Changing a minibinder against a bacterial DNA repair methyltransferase

The target was bacterial methylated-DNA--[protein]-cysteine S-methyltransferase.

Target sequence: MLKVSSQLNQYFEGVRQTFDLKVDLNMSTFFINTLEEVKKIPYGSTMSYKDIANNIKSPKGYRAVANANARNPIPIIIPCHRVIKSNGELGGYGGGSILKNKLIEFEKDT

Starting binder: QSPSKAVEWYALILKERAGLPEGSNEEKVEEKAEEILENLDSNEGYIKAEDVELFYEKVKELQ

Co-folded model of the target and the binder:
């Protein structure tokens, strides 16, 4: 198993699309369910907040999904940048949409 | 100094999470990003969310 820093560098070099890491999310069940579903979104793809809410069997909970996604403690490794609005707009992202857009575009180009 | 891509991106994430102004504390934020990555590396691929949150709080104190 490569170190966390090495796997992240490989990701930014465009030669790693998945992470071989274990994340202990000592958080509420809802947050864990949300972020585990976010982890499943493939490199270069996106899903909507509503899609995530449906997948975790909480279809009315898309605002709570957005909150959980924005509070993701370990960005990139848990790819919260891959969750967007149903209409294709970026939506909220903890700290700003500029980094979120850069990551989405980076993944599309590699 | 020429930080790795991982350090550069995590420094940007730290600044956004802490709400720090553009251009403030650049070297100190990069030092914190290096500290996060070194801590994560010492845990042999096991990441505790609470340990990362502690580093976010330390960056907020750089005002």
């Amino acid at each position: 198993m490569l170190k966390v820093s090495s796997q992240l560098n490989q990701y930014f070099e465009g030669v790693r699309q998945t992470f071989d890491l274990k994340v202990d999310l000592n958080m509420s069940t809802f947050f864990i369910n949300t972020l585990e579903e976010v982890k499943k979104i493939p490199y270069g793809s996106t899903m909507s907040y509503k899609d995530i809410a449906n997948n975790i069997k909480s279809p009315k909970g898309y605002r709570a999904v957005a909150n959980a996604n924005a509070r993701n403690p370990i960005p990139i490794i848990i790819p919260c940048h891959r969750v967007i609005k149903s209409n294709g707009e970026l939506g909220g992202y903890g700290g700003g949409s500029i980094l979120k857009n850069k990551l989405i575009e980076f993944e599309k180009d590699t | 100094q020429s930080p790795s891509k991982a350090v550069e991106w995590y420094a940007l994430i730290l600044k956004e999470r802490a709400g720090l102004p553009e251009g403030s504390n650049e070297e100190k934020v990069e030092e914190k990003a290096e500290e996060i990555l070194e801590n994560l590396d010492s845990n042999e691929g096991y990441i505790k969310a609470e340990d990362v949150e502690l580093f976010y709080e330390k960056v907020k104190e750089l005002q």

All structures and outcomes here were computed, and none was measured in an experiment.

Trial 1 changed binder Trp9 to Phe in helix 1 and Ala49 to Ser in helix 3. Trp9 had touched target Phe12, Leu99, Lys102 and Leu103, and Ala49 target Asp24, Leu25 and Pro73. With this pair, predicted binding got better, and the variant became the parent, the design on which further changes were made. Phe9 traded target Lys102 and Leu103 for Pro75 and Ile76, while Ser49 added a hydrogen bond to the target's Asn26 backbone. Either could have helped.

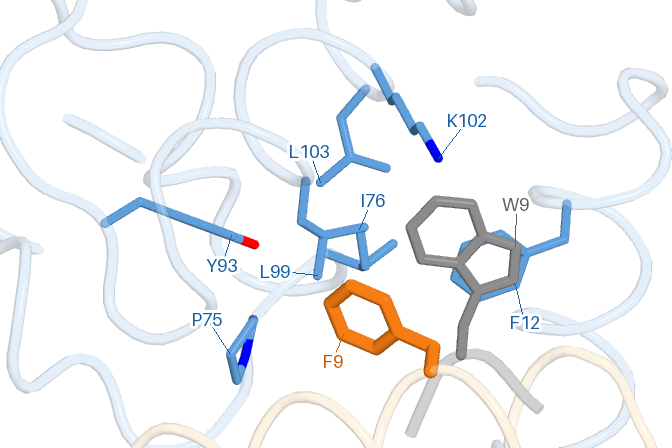
Trp9 to Phe near target Phe12, Pro75, Ile76 and Leu99, with the old side chain gray, the new one orange and target residues blue. Here and below, any dashes link polar atoms that lie close in one sampled model; the discussion ignores those that don't recur across predictions.

Trial 2 changed Ala6 to Gly, Tyr10 to Arg and Leu12 to His, all in helix 1. Ala6 had contacted target Leu8 and Asn9, Tyr10 had hydrogen-bonded to target Pro75, and Leu12 had grazed target Leu99. Next to the parent, the variant was predicted to bind far worse. It could not be placed reliably, so contacts offered no explanation, though glycine may have loosened the helix.

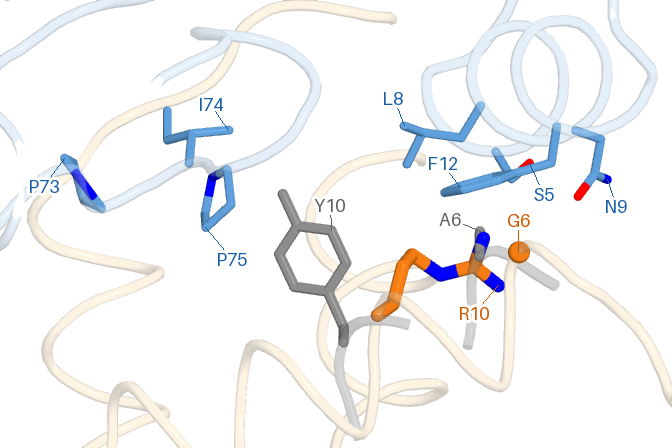
Tyr10 to Arg and Ala6 to Gly, with target Leu8, Asn9 and Pro75.

Trial 3 changed Leu12 to Arg, at the edge of target Leu99, and Phe55 to Tyr, a helix 3 position without lasting target contact. From what the model said, the pair likely enhanced binding, and it was carried forward. Neither residue gained a contact, leaving the improvement unexplained.

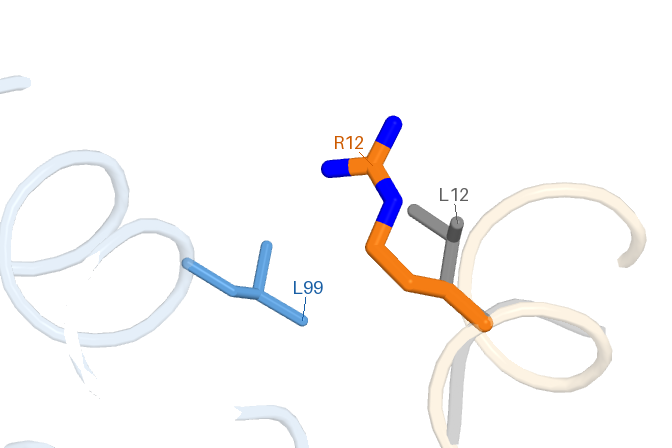
Leu12 to Arg beside target Leu99.

Trial 4 changed Lys5 to Leu, Phe9 to Trp and Arg12 to Leu in helix 1. Lys5 and Phe9 had shared target Phe12, and Arg12 had brushed target Leu99. Following these changes, the modelled binder held more weakly. Leu5 gained a backbone hydrogen bond to target Asn9 and Leu12 settled against target Leu99, but Trp9 gave up target Pro75 and Ile76, which may have cost more.

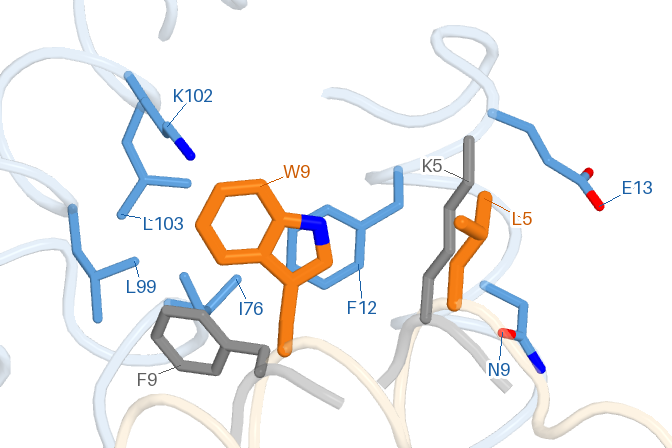
Phe9 to Trp and Lys5 to Leu, with target Asn9, Phe12 and Leu99.

Trial 5 changed only Lys5 to Leu and Phe9 to Trp, both beside target Phe12. According to the prediction, this made the binder worse at holding the target. Both new residues made the same contacts as in trial 4, so a loss did not require removing binder Arg12.

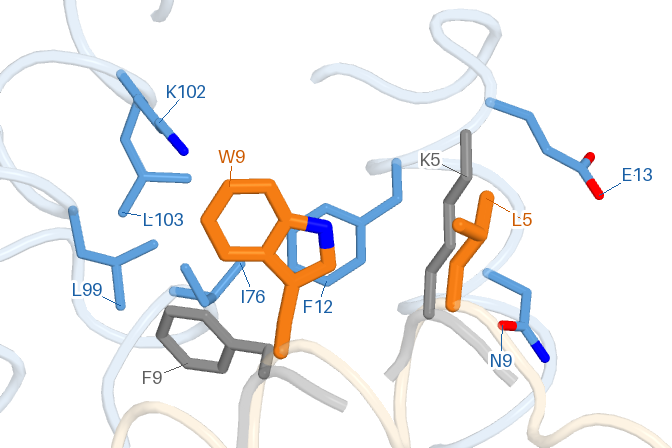
Phe9 to Trp and Lys5 to Leu, with target Phe12, Lys102 and Leu103.

Trial 6 changed Leu37 to Val in helix 2, Ile47 to Tyr in the following loop and Val52 to Ile in helix 3. Leu37 had skimmed target Ser5 and Leu8, Ile47 had nestled among target Val4, Leu21, Val23 and Ile74, and Val52 had shared that Ile74. Here, predicted binding got worse. Val37 met target Ser5 and Ile52 moved to target Pro73. Tyr47 kept its backbone bonds but packed only against target Ile74, suggesting that its ring fitted this aliphatic patch poorly.

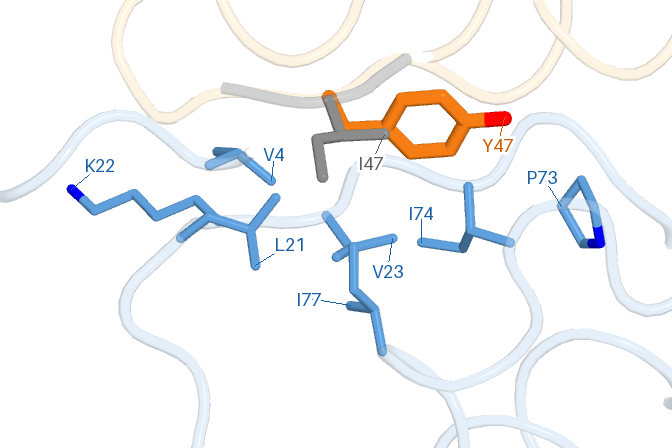
Ile47 to Tyr, with target Val4, Leu21, Val23 and Ile74.

Trial 7 changed Lys5 to Leu, against target Phe12, and Asn25 to Asp, in a loop with no regular target contact. Compared with the parent, the variant bound worse in the model. Leu5 again bonded through its backbone to target Asn9 and Asp25 stayed clear, so the contacts did not explain the decline.

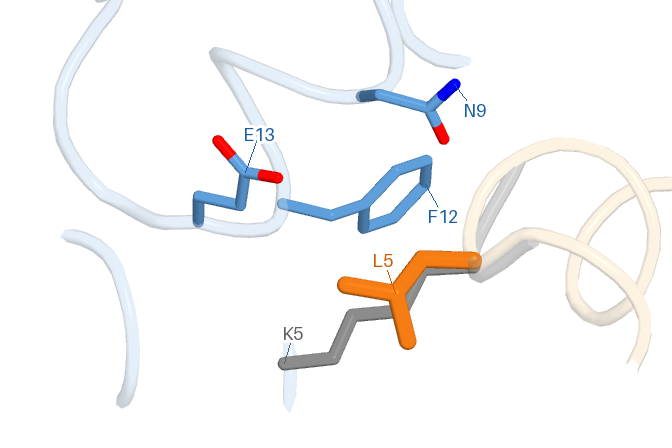
Lys5 to Leu, with target Asn9, Phe12 and Glu13.

Trial 8 changed Phe9 to Trp and loop residue Glu44 to Ile. Phe9 had lain against target Phe12, Pro75, Ile76 and Leu99, while Glu44 had hardly reached target Met1. The model indicated that binding likely diminished greatly. Trp9 exchanged target Pro75 and Ile76 for Tyr93 and Leu103, and Ile44 found no new partner. Binder Tyr10 and Ile47 also lost packing, so the damage may have spread.

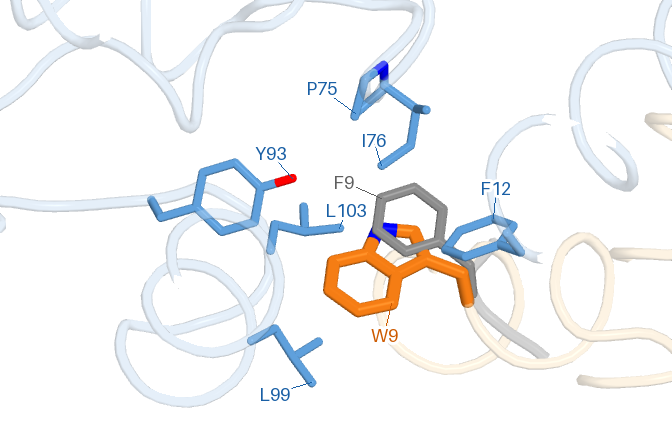
Phe9 to Trp, with target Phe12, Tyr93, Leu99 and Leu103.

Trial 9 changed Glu16 to Asn, where helix 1 met target Gly95, and Ile47 to Trp, at the aliphatic patch. After these changes, the binder was expected to bind much more weakly. Asn16 gained a hydrogen bond to the target's Gly94 backbone, but Trp47 lost target Val4, Leu21 and Val23 and the backbone bond to target Lys22. As with tyrosine, bulk was a plausible cause.

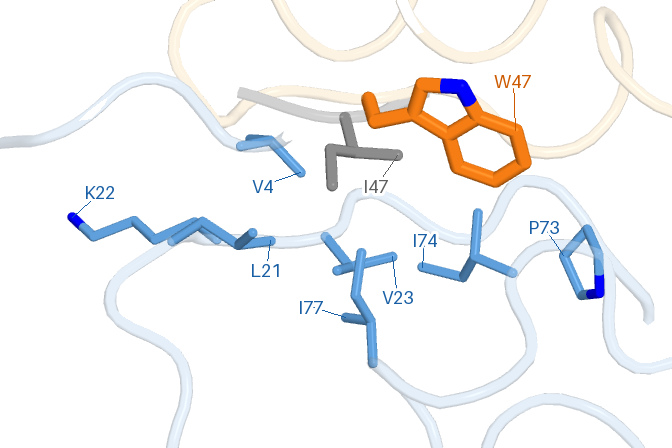
Ile47 to Trp, with target Val4, Leu21, Lys22 and Ile74.

Trial 10 changed Lys5 to Leu and Phe9 to Trp, both on target Phe12, and Arg12 to Glu, near target Leu99. By the prediction, the binder became worse at holding the target. Glu12 rested against that leucine, while Leu5 and Trp9 repeated their trial 5 contacts. That pair had now lost with Leu, Arg or Glu at binder position 12, making it the likelier cause.

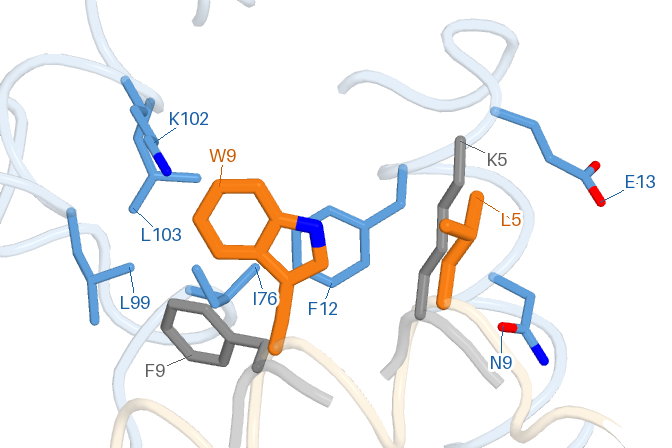
Phe9 to Trp and Lys5 to Leu, with target Phe12, Ile76 and Leu99.

Trial 11 changed Phe9 to Trp, Ser42 to Gly and Ser49 to Ala. Phe9 had reached target Pro75 and Ile76, Ser42 in helix 2 had no stable partner, and Ser49 had bonded to target Asn26. For this combination, computed binding got far worse. Those contacts vanished, and Gly42 made none. The missing hydroxyl at position 49, the larger ring or a more flexible helix could each have contributed.

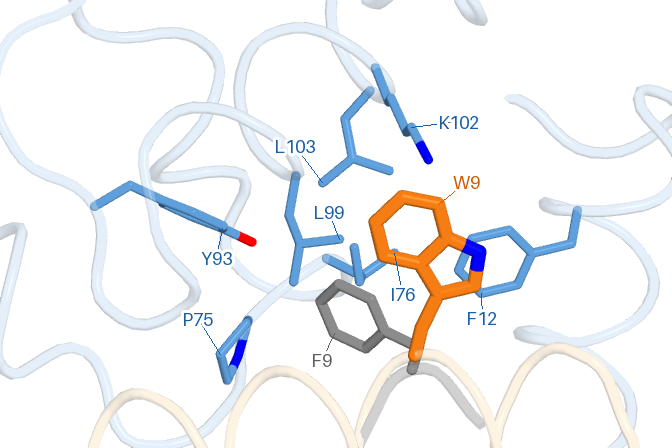
Phe9 to Trp, with target Phe12, Pro75, Ile76 and Leu103.

Trial 12 changed Phe9 to Ile, at the same hydrophobic site, and Asp41 to Thr in helix 2. Asp41 had hydrogen-bonded to the backbone of target Val4 and Ser5 and to that serine's side chain. Beside the parent, the variant was predicted to bind far worse. Ile9 kept only target Phe12 and Leu99, and Thr41 merely touched target Val4. A carboxylate suits the exposed amides at the start of a helix, a role threonine probably could not fill.

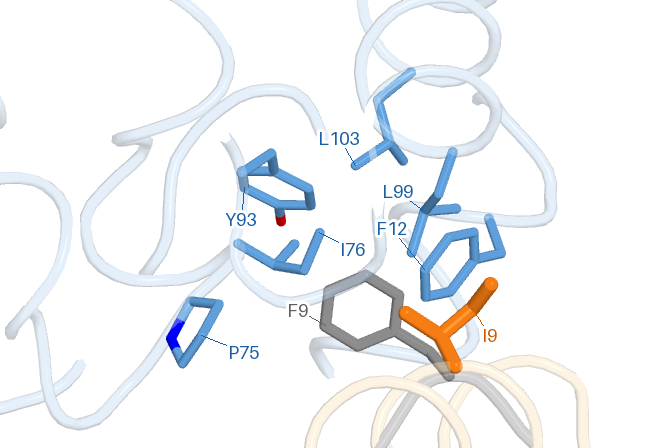
Phe9 to Ile, with target Phe12, Pro75, Ile76 and Leu99.

Trial 13 changed Lys5 to Leu and Phe9 to Trp, beside target Phe12, and Ser49 to Ala, beside target Asn26. Judging from the model, binding likely fell sharply. Leu5 reached target Glu13, but Ala49 lost the bond to target Asn26. Only Ala49 separated this variant from the milder loss of trial 5, suggesting that the serine hydroxyl mattered.

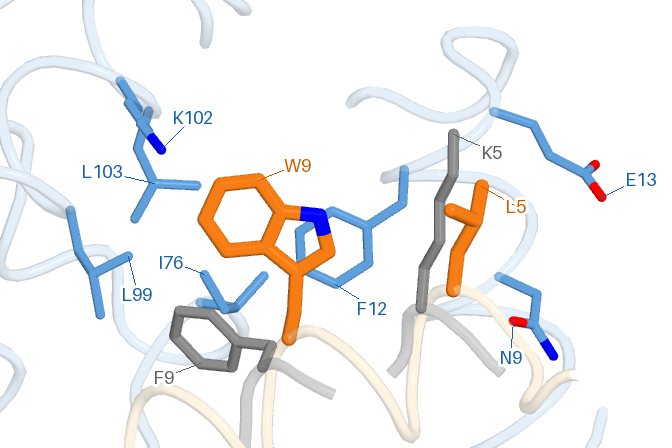
Phe9 to Trp and Lys5 to Leu, with target Phe12, Glu13 and Leu99.

Trial 14 changed Glu44 to Pro and Gly45 to Trp in the loop, and Glu50 to Leu in helix 3. Gly45 had paired backbones with target Lys22, while Glu44 had grazed target Met1 and Glu50 target Asp24 and Asn26. Following these changes, predicted binding was weaker. Pro44 brushed target Lys22, Leu50 lost touch, and Trp45 traded its backbone bond for contact with target Met1. Binder Tyr46 also left target Asp24, suggesting a distorted loop.

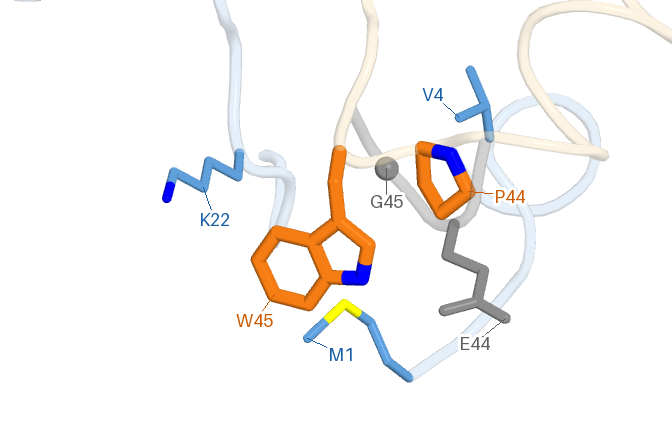
Gly45 to Trp and Glu44 to Pro near target Met1, Val4 and Lys22, with the old binder laid onto the new pose.

Trial 15 changed Ser4 to Ala, just within reach of target Asn9, and Leu40 to Gln, where helix 2 leaned on target Val4. According to the prediction, the binder held the target far less well. Ala4 met target Phe12 and Gln40 stayed on target Val4, but binder Tyr10 lost its hold on target Pro75. A polar amide against valine may have unsettled the fit.

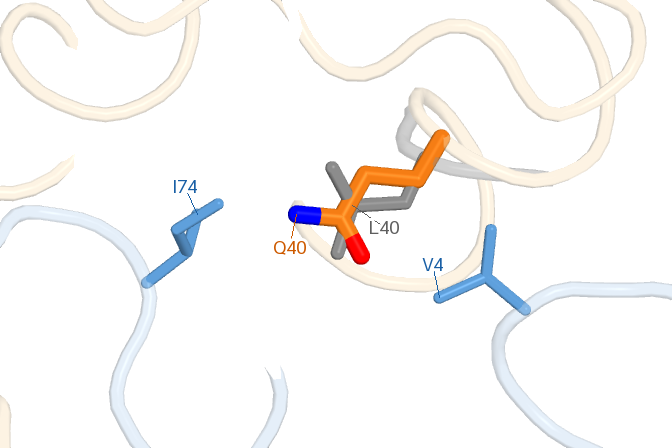
Leu40 to Gln, with target Val4 and Ile74.

Trial 16 changed Lys5 to Leu and Phe9 to Trp, both on target Phe12, and Val52 to Ala, on target Ile74. With these three, predicted binding got better, and the variant became the parent. Ala52 and binder Tyr55 met target Pro73, and binder Ile13 gained target Ile76, although Ile47 lost target Val4 and Leu21 and Ser49 lost its backbone bond to target Asp24. Only Ala52 distinguished this design from trial 5, so it turned a loss into a gain, perhaps by letting the helices settle differently.

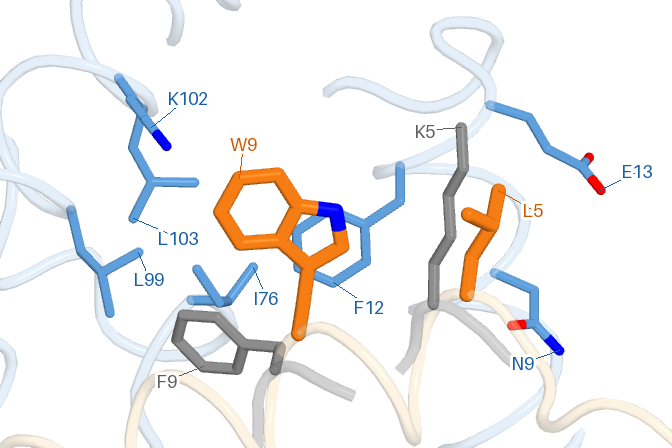
Phe9 to Trp and Lys5 to Leu, with target Phe12, Glu13 and Leu103.

Trial 17 changed Ser2 to Pro, which had no persistent target contact, and Arg12 to Leu, now resting on target Leu99. Next to the parent, the variant bound far worse in the model. Pro2 stayed clear and Leu12 kept the leucine contact. Distant binder Tyr56 lost target Met27 and its bond to target Arg71, but the changed sites themselves offered no explanation.

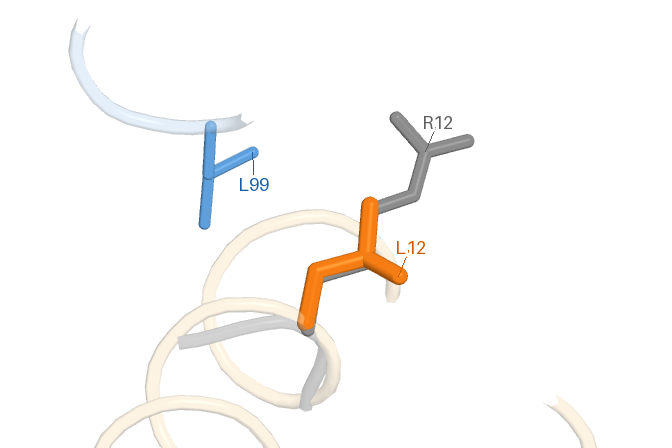
Arg12 to Leu beside target Leu99.

The best design came from trial 16 and was predicted to bind far better than the start. It carried Lys5 to Leu, Leu12 to Arg, Ala49 to Ser, Val52 to Ala and Phe55 to Tyr, with Trp9 restored.

Final binder: QSPSLAVEWYARILKERAGLPEGSNEEKVEEKAEEILENLDSNEGYIKSEDAELYYEKVKELQ

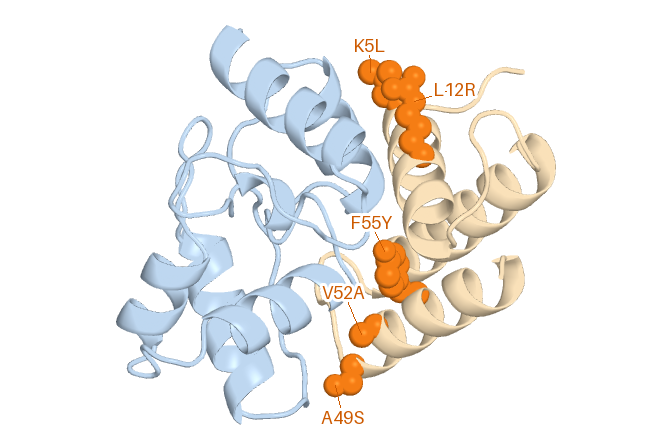
The final complex, with the target pale blue, the binder pale orange and side chains that differ from the start as orange spheres.

The predictions favored a binder whose first helix covered target Phe12, Pro75, Ile76 and Leu99, using an aromatic residue at position 9 alongside Tyr10 and Ile13, with Arg12 at the rim. In helix 2 and the loop, they favored hydrophobic Leu40 on target Val4, the Asp41 carboxylate at target Val4 and Ser5, and Gly45 and aliphatic Ile47 pairing with the backbone of target Lys22 and Asp24. In helix 3, they favored the Ser49 hydroxyl toward target Asn26, with small Ala52 and aromatic Tyr55 and Tyr56 around target Pro73.

The predictions disfavored binder Leu5 with Trp9 unless Ala52 accompanied them. They also argued against bulky rings at binder positions 45 and 47, new glycines in helices, and replacing Leu40 or Asp41, although each of these was tested only alongside other changes.